Nanobody design review: the BA_5709 family CxxH/CxxC protein

The target was a CxxH/CxxC protein of the BA_5709 family from Bacillaceae, possibly a single domain of it.

Target sequence: MKYLIDHKQKLIHKTAYAGDACRFNETPLEEREVSHSKDDIDTLIKTKGYMVCENCYHSNSFIVK

Starting nanobody (both chains are numbered sequentially): QVQLVETGGGSVQAGDSLTLSCAASERTSRIIVMGWYRQVPGKEREPVAALFMGTGRTNYADSVEGRFTISRDNAKNTMYLRMSSLKPEDTAVYYCAALALIDVDDPYLYWGQGTQVTVSS

Co-folded model of the target and the binder:
């Protein structure tokens, strides 16, 4: 799995699903990072307050229509 | 693992207000959406409201929009549903739900045990 880390917004995107709706292109290049490390992403979420992108993770469909 | 505890249910008259609370067992950034569902006996559980933890965005079912408000207290890891202008049709068991990441690729939906809300005409 390939992840795009937006360090400015503290968001994790999945590169396979990322698009214009994610707006990660608005974050400066030096504040964006690609990672293939699931464990590093889990650590960012657990210890550094990172969240997942609503669009990339389709969280809109899990609770309310 | 996330445990959810609902409180605040009860019996009220039409037009009254109630506030439901949902306390999560631990503070974790792994919860990405919290919300409320309700169920009338013999029918499927239906969504009521959702709060997206990353953005603070809220969604409501059409039947409750303008009457119900979902909110959170980040310090206490607690979500609230303020229900106003209650109608007999709002009578149901209300369930708190939380979508949490087991790992970054594996979301899992956790449920509370439910709290009864009864609205009499």
């Amino acid at each position: 799995m390939k992840y795009l880390i937006d360090h400015k917004q503290k968001l994790i995107h999945k590169t396979a699903y990322a698009g214009d709706a994610c707006r990660f292109n608005e974050t400066p290049l030096e504040e964006r990072e690609v990672s293939h490390s699931k464990d590093d992403i889990d650590t960012l979420i657990k210890t550094k307050g990172y969240m997942v992108c609503e669009n990339c993770y389709h969280s809109n469909s899990f609770i309310v229509k | 693992q996330v445990q959810l505890v609902e409180t605040g249910g009860g019996s009220v008259q039409a037009g009254d207000s109630l506030t439901l609370s949902c306390a999560a067992s631990e503070r974790t950034s792994r919860i990405i959406v919290m919300g409320w569902y309700r169920q009338v006996p013999g029918k499927e559980r239906e969504p009521v409201a959702a709060l997206f933890m990353g953005t603070g965005r809220t969604n409501y079912a059409d039947s409750v929009e303008g009457r119900f408000t979902i909110s959170r207290d980040n310090a206490k890891n607690t979500m609230y549903l303020r229900m106003s202008s209650l109608k007999p049709e709002d009578t149901a068991v209300y369930y708190c739900a939380a979508l949490a990441l087991i790992d970054v690729d594996d979301p899992y939906l956790y449920w509370g045990q439910g709290t009864q809300v009864t609205v009499s005409s």

All structures and binding effects here are computed estimates that only experiments could confirm.

Following S29N, the complex showed essentially unchanged predicted binding. In the binder's CDR1, Ser29 had only grazed the target's Ile45 and Met51, whereas the longer Asn29 rested against Met51. Other contacts came and went, and the starting design remained the current lead.

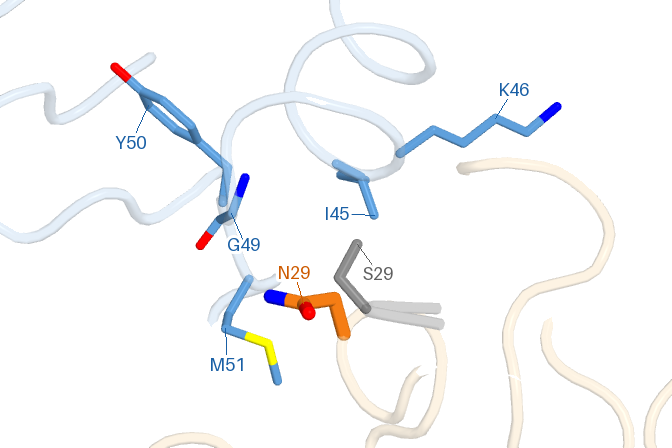
S29N near target Ile45 and Met51, with the old side chain gray, the new one orange and target residues blue. Each close-up shows one of several predicted models, with close polar atoms joined by dashes; the discussion ignores those that don't recur across predictions.

The S29A/V33I/R57N variant was predicted to bind worse and was dropped. No reliable binding pose emerged. The two CDR1 positions had made only glancing contacts, but the binder's CDR2 Arg57 had formed a salt bridge with target Glu54 and a hydrogen bond to target Asn60. Losing that long, charged side chain may have mattered, though it was not tested alone.

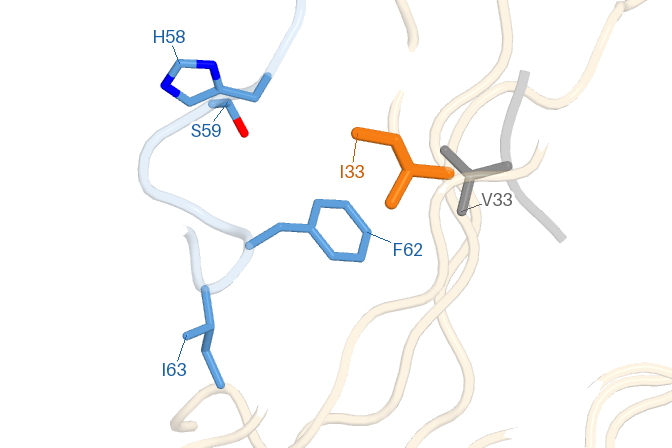
V33I near target Ser59, Phe62 and Ile63.

Applied to the starting design, S29N/G54V/P107L was predicted to be highly beneficial and became the current lead. The binder's Asn29 hydrogen-bonded to the backbone of target Ile45. In CDR2, Val54 lay against the target's Leu11, Met51 and Glu54, where glycine had only brushed Met51. In CDR3, Leu107 reached target Tyr57, whereas proline had made no lasting contact. Since S29N alone had been neutral, the added hydrophobic packing probably contributed, but the shares could not be separated.

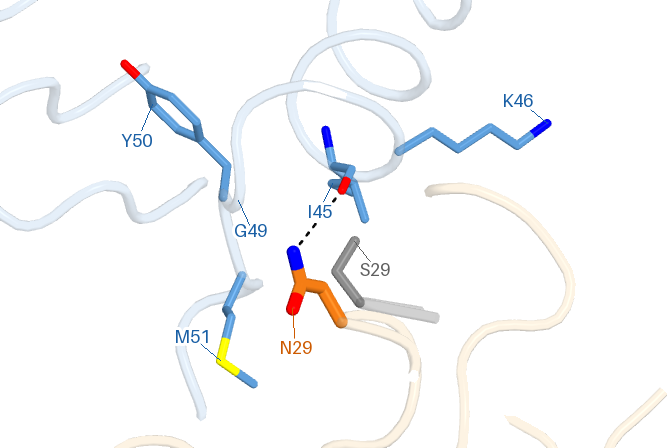
S29N beside target Ile45, Gly49, Tyr50 and Met51.

Incorporating L109P raised predicted affinity, and the mutation was carried forward. Neither side chain at this CDR3 position held a contact with the target. The binder's Leu101 gained packing against target Ile45, while its Ile32 lost target Ser59. Proline restricts the backbone and may have steadied the loop, but the contacts offered no direct explanation.

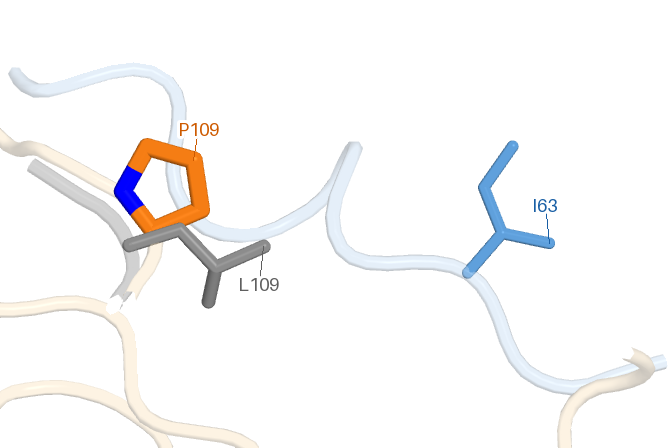
L109P with target Ile63.

Following R27K, modelled binding stayed about the same, and the current lead was retained. This CDR1 mutation exchanged one positive side chain for another, and neither engaged the target.

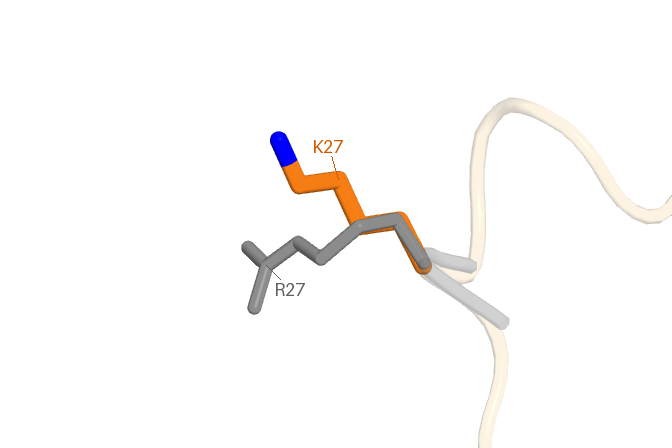
R27K, with no target residue close enough to draw.

The G35R/L101V/L107I variant was dropped, with far weaker predicted binding. It yielded no dependable pose. In CDR3, Leu101 had covered the target's Ile45, Val52 and Tyr57, and Leu107 its Tyr57 and Ser59. Side chains that branch nearer the backbone may have fitted these surfaces poorly, or arginine may have been too bulky in place of CDR1 Gly35.

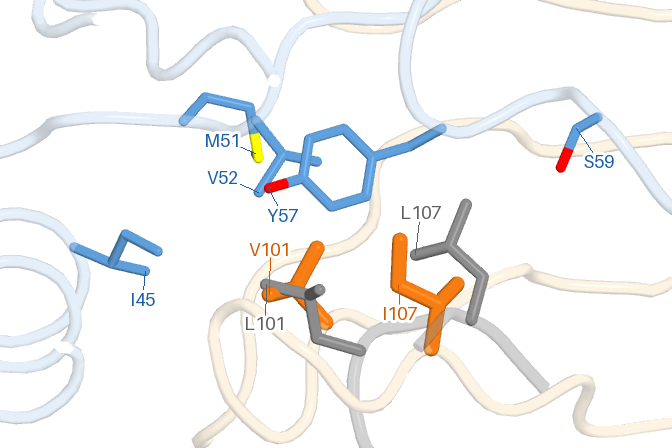
L101V and L107I near target Ile45, Val52, Tyr57 and Ser59.

Applied to the current lead, V33P/F52L/T55P was predicted to be severely detrimental and was rejected. CDR1 position 33 lost its contact with target Phe62. In CDR2, Leu52 met target Ile63 instead of Glu54, and Pro55 lost all of threonine's contacts with that glutamate. Proline has neither a hydroxyl nor a backbone NH to donate, which plausibly explained part of the loss.

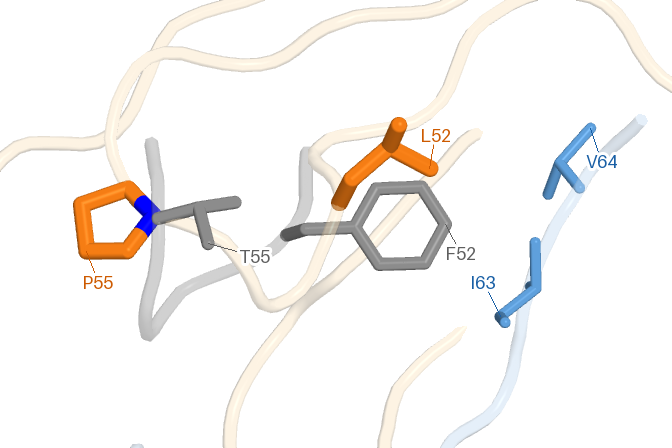
F52L and T55P near target Ile63 and Val64, with the old binder laid onto the new pose.

Incorporating G35L/R57K/D105L sharply reduced computed affinity, so the current lead stood. The binder's Leu35 reached target Phe62, but its Lys57 lost arginine's hydrogen bond to target Asn60. In CDR3, Asp105 had hydrogen-bonded to target Tyr3 and formed a salt bridge with target Lys38. Leucine replaced both bonds with nonpolar contacts, probably a poor exchange beside a positive charge.

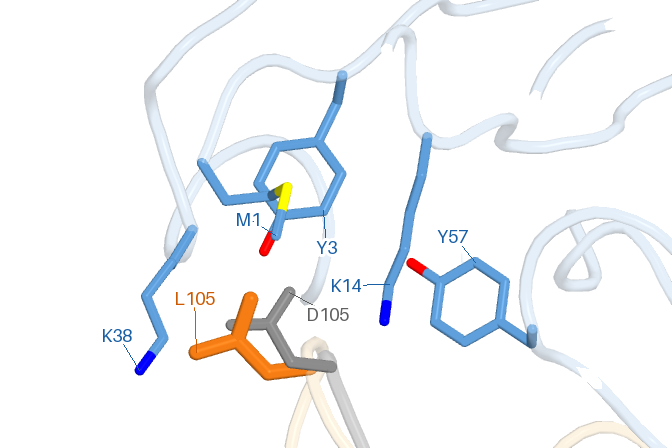
D105L among target Met1, Tyr3, Lys14 and Lys38.

Following D105W, predicted binding was badly impaired, and the mutation was discarded. Tryptophan lay against the target's Met1, Tyr3 and Lys14 and kept the backbone hydrogen bond to Lys14, but the Tyr3 hydrogen bond and Lys38 salt bridge disappeared again. This single mutation suggested that hydrophobic bulk could not replace a carboxylate near these two lysines.

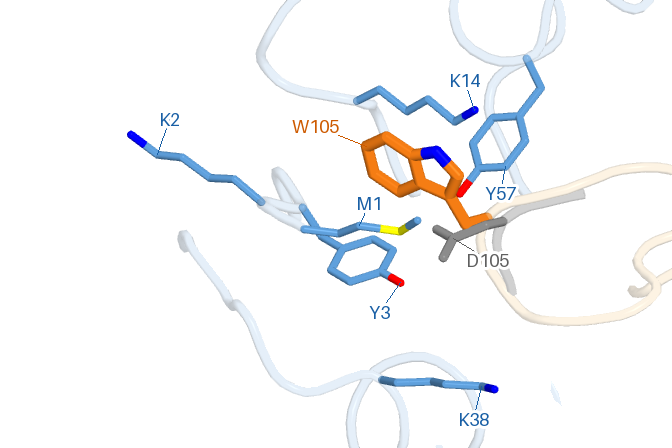
D105W among target Met1, Tyr3, Lys14 and Lys38.

The M34S/N59K/V104T variant was expected to bind worse and was set aside. CDR1 Ser34 only skimmed target Ile63, and CDR2 Lys59 added a hydrogen bond to the backbone of target Val64. In CDR3, Val104 had packed against Lys38, Ile41 and Asp42 on a target helix; of these, threonine kept only Ile41. Trading a methyl for a hydroxyl may have weakened that fit.

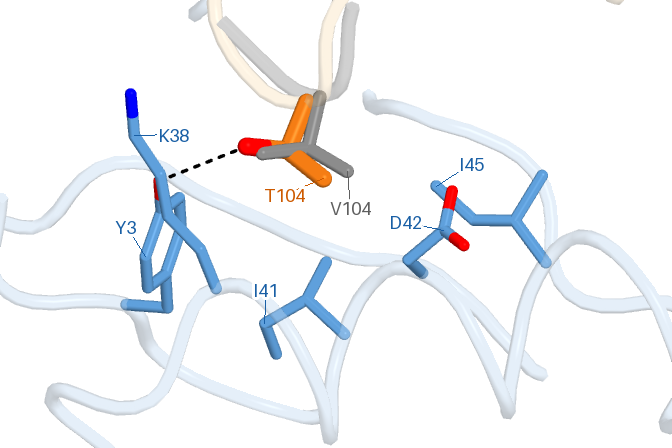
V104T beside target Lys38, Ile41 and Asp42.

Applied to the current lead, T55S/A97V/D103T was predicted to be beneficial, and all three mutations were kept. The binder's Ser55 preserved both hydrogen bonds to target Glu54, though not threonine's packing. In CDR3, Val97 offered target Phe62 a larger hydrophobic side chain than alanine had, while position 103 stayed out of contact. The binder's Asn29 and Asp105 also gained packing against target Gly49 and Lys14, respectively. No single mutation could be credited.

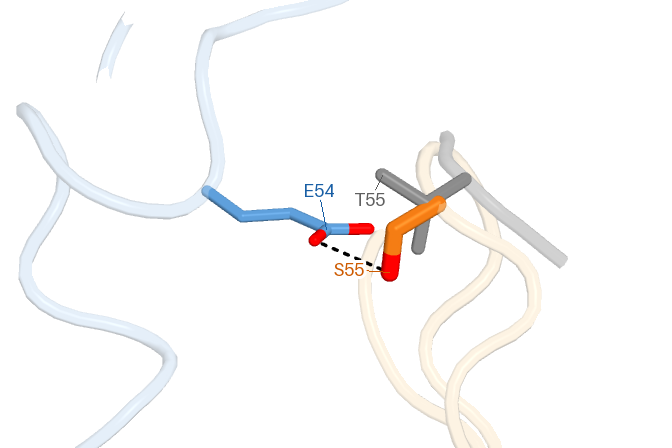
T55S beside target Glu54.

Incorporating V97A/L107P/Y108R greatly lowered predicted affinity, and the variant was rejected. Two of these CDR3 mutations restored starting residues. Ala97 still touched target Phe62, but Pro107 gave up leucine's packing against target Tyr57 and Ser59, the most visible loss. Position 108 made no stable contact with either side chain.

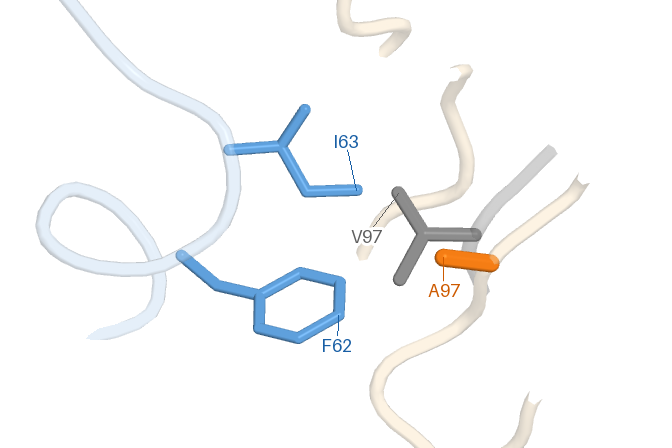
V97A near target Phe62 and Ile63.

Following N29Q/F52N/V97P, the complex showed much poorer modelled binding, and the current lead was kept. The binder shifted on the target. Its Gln29 lost asparagine's hydrogen bonds to the backbone of target Ile45 and Tyr50, and its Pro97 met target Ile63 instead of Phe62. Binder Asn52 traded aromatic packing for hydrogen bonds to target Glu54 and Ser59, which apparently did not offset the disruption.

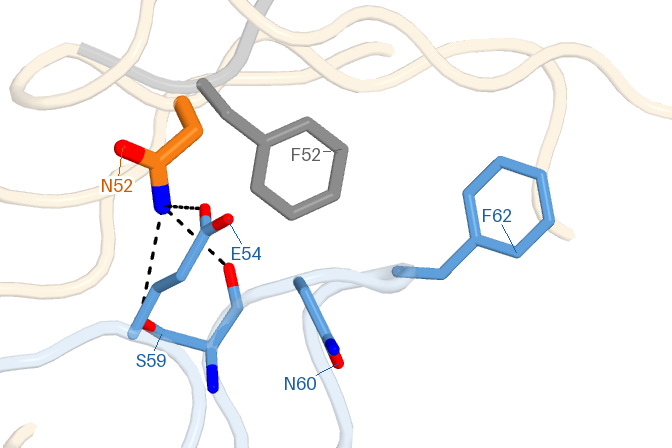
F52N near target Glu54, Ser59 and Asn60.

The F52A/L101N/L107Q variant was predicted to bind far worse and was not kept. The binder's Ala52 scarcely reached target Glu54 and Asn60, against which phenylalanine had rested. Its Asn101 retained target Val52 but lost Ile45 and Tyr57, and its Gln107 only grazed target Tyr57 and Ser59. Removing three large hydrophobic side chains together probably left too little surface buried.

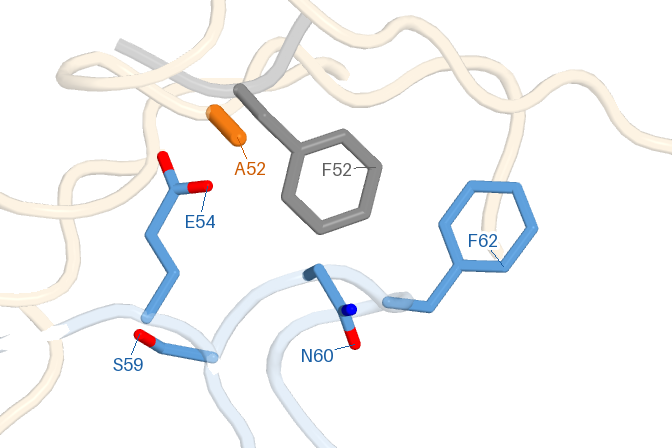
F52A near target Glu54 and Asn60.

Applied to the current lead, V54I/S55Y/L99F was predicted to be strongly detrimental and was discarded. The binder's Ile54 kept valine's contacts, but its Tyr55 exchanged both hydrogen bonds to target Glu54 for packing there and a bond to target Gln9. In CDR3, Phe99 kept target Phe62 but moved from Ser59 to Ser61. The binder's Phe52 and Arg57 both lost target Asn60, suggesting that the added bulk unsettled CDR2.

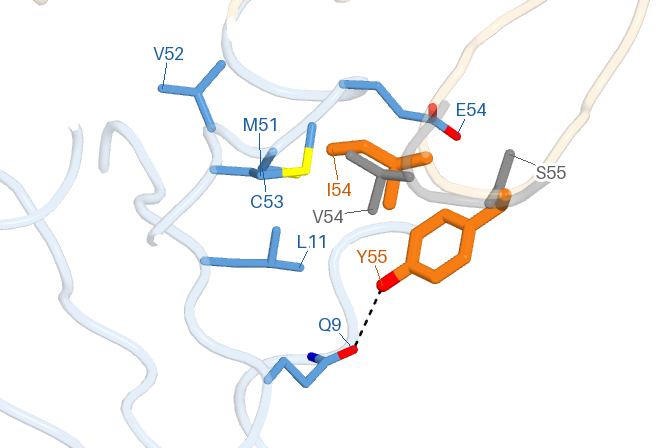
V54I and S55Y near target Gln9, Leu11, Met51 and Glu54.

Incorporating L99H reduced expected affinity, leaving the current lead in place. Histidine still touched target Phe62 but lost Ser59, and the binder's Leu101 lost target Ile45. Like phenylalanine, this flat ring seemed less able than leucine to span both Ser59 and Phe62.

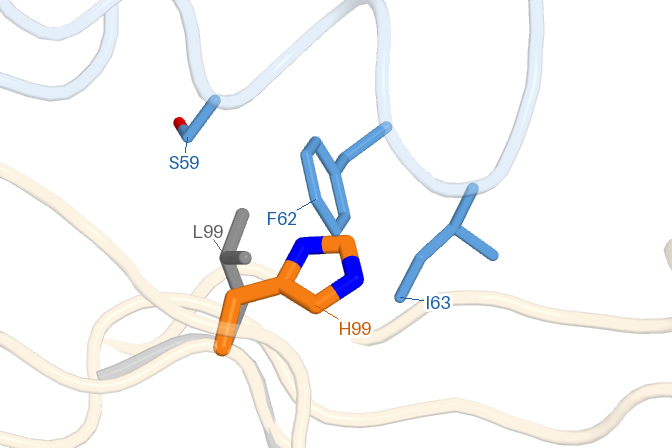
L99H near target Ser59 and Phe62.

Following L107Y, predicted binding was impaired, and the mutation was dropped. Tyrosine kept leucine's packing and added hydrogen bonds to the backbone of target Tyr57 and His58. However, the binder's Ile32, Arg57 and Leu99 lost the target's Val52, Asn60 and Ser59, respectively. Accommodating the larger ring may have cost more than its new bonds returned.

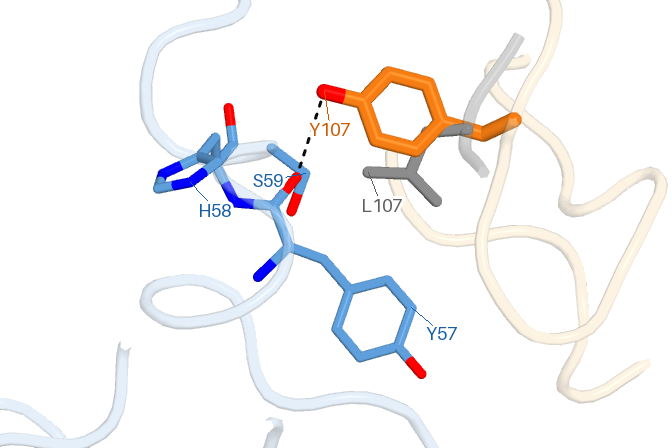
L107Y beside target Tyr57, His58 and Ser59.

The best design overall carried S29N/G54V/T55S/A97V/D103T/P107L/L109P. It was predicted to bind far better than the starting nanobody, with a confidently modelled interface.

Final sequence: QVQLVETGGGSVQAGDSLTLSCAASERTNRIIVMGWYRQVPGKEREPVAALFMVSGRTNYADSVEGRFTISRDNAKNTMYLRMSSLKPEDTAVYYCVALALITVDDLYPYWGQGTQVTVSS

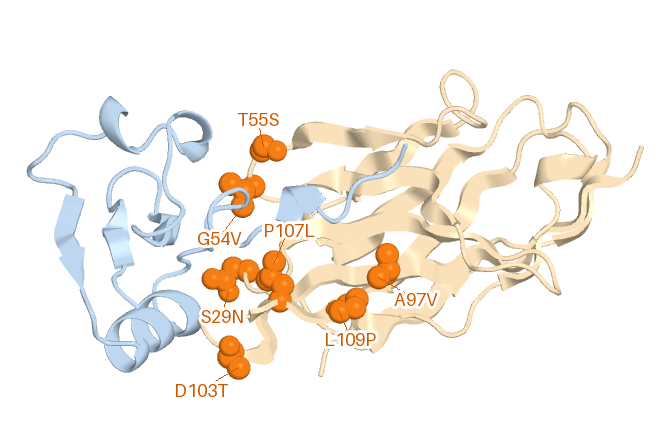
The final complex, with the target pale blue, the binder pale orange and side chains that differ from the start as orange spheres.

For this target, the predictions favor well-fitted hydrophobic side chains in CDR3: leucine at 99 against target Ser59 and Phe62, at 101 against target Ile45, Val52 and Tyr57, and at 107 against target Tyr57 and Ser59, with Val104 on the target's helix. Binder Val33, Val97 and framework Tyr37 also surround target Phe62. Binder Val54 covers target Leu11 and Met51, and binder Phe52 rests against target Glu54 and Asn60.

The favored polar anchors are an aspartate at binder position 105 for target Tyr3 and Lys38, a small hydroxyl side chain at 55 for target Glu54, Arg57 for target Asn60, and Asn29 for the backbone of target Ile45 and Tyr50. Proline is favored at 109, though it makes no steady contact.

Single mutations argue most clearly against tryptophan at 105, histidine at 99 and tyrosine at 107. Evidence from combined mutations, which is less certain, also discourages shrinking Phe52, putting proline or a large ring at 55, and making 101, 104 or 107 polar. Extra hydrogen bonds tended not to improve predicted binding when existing packing was lost.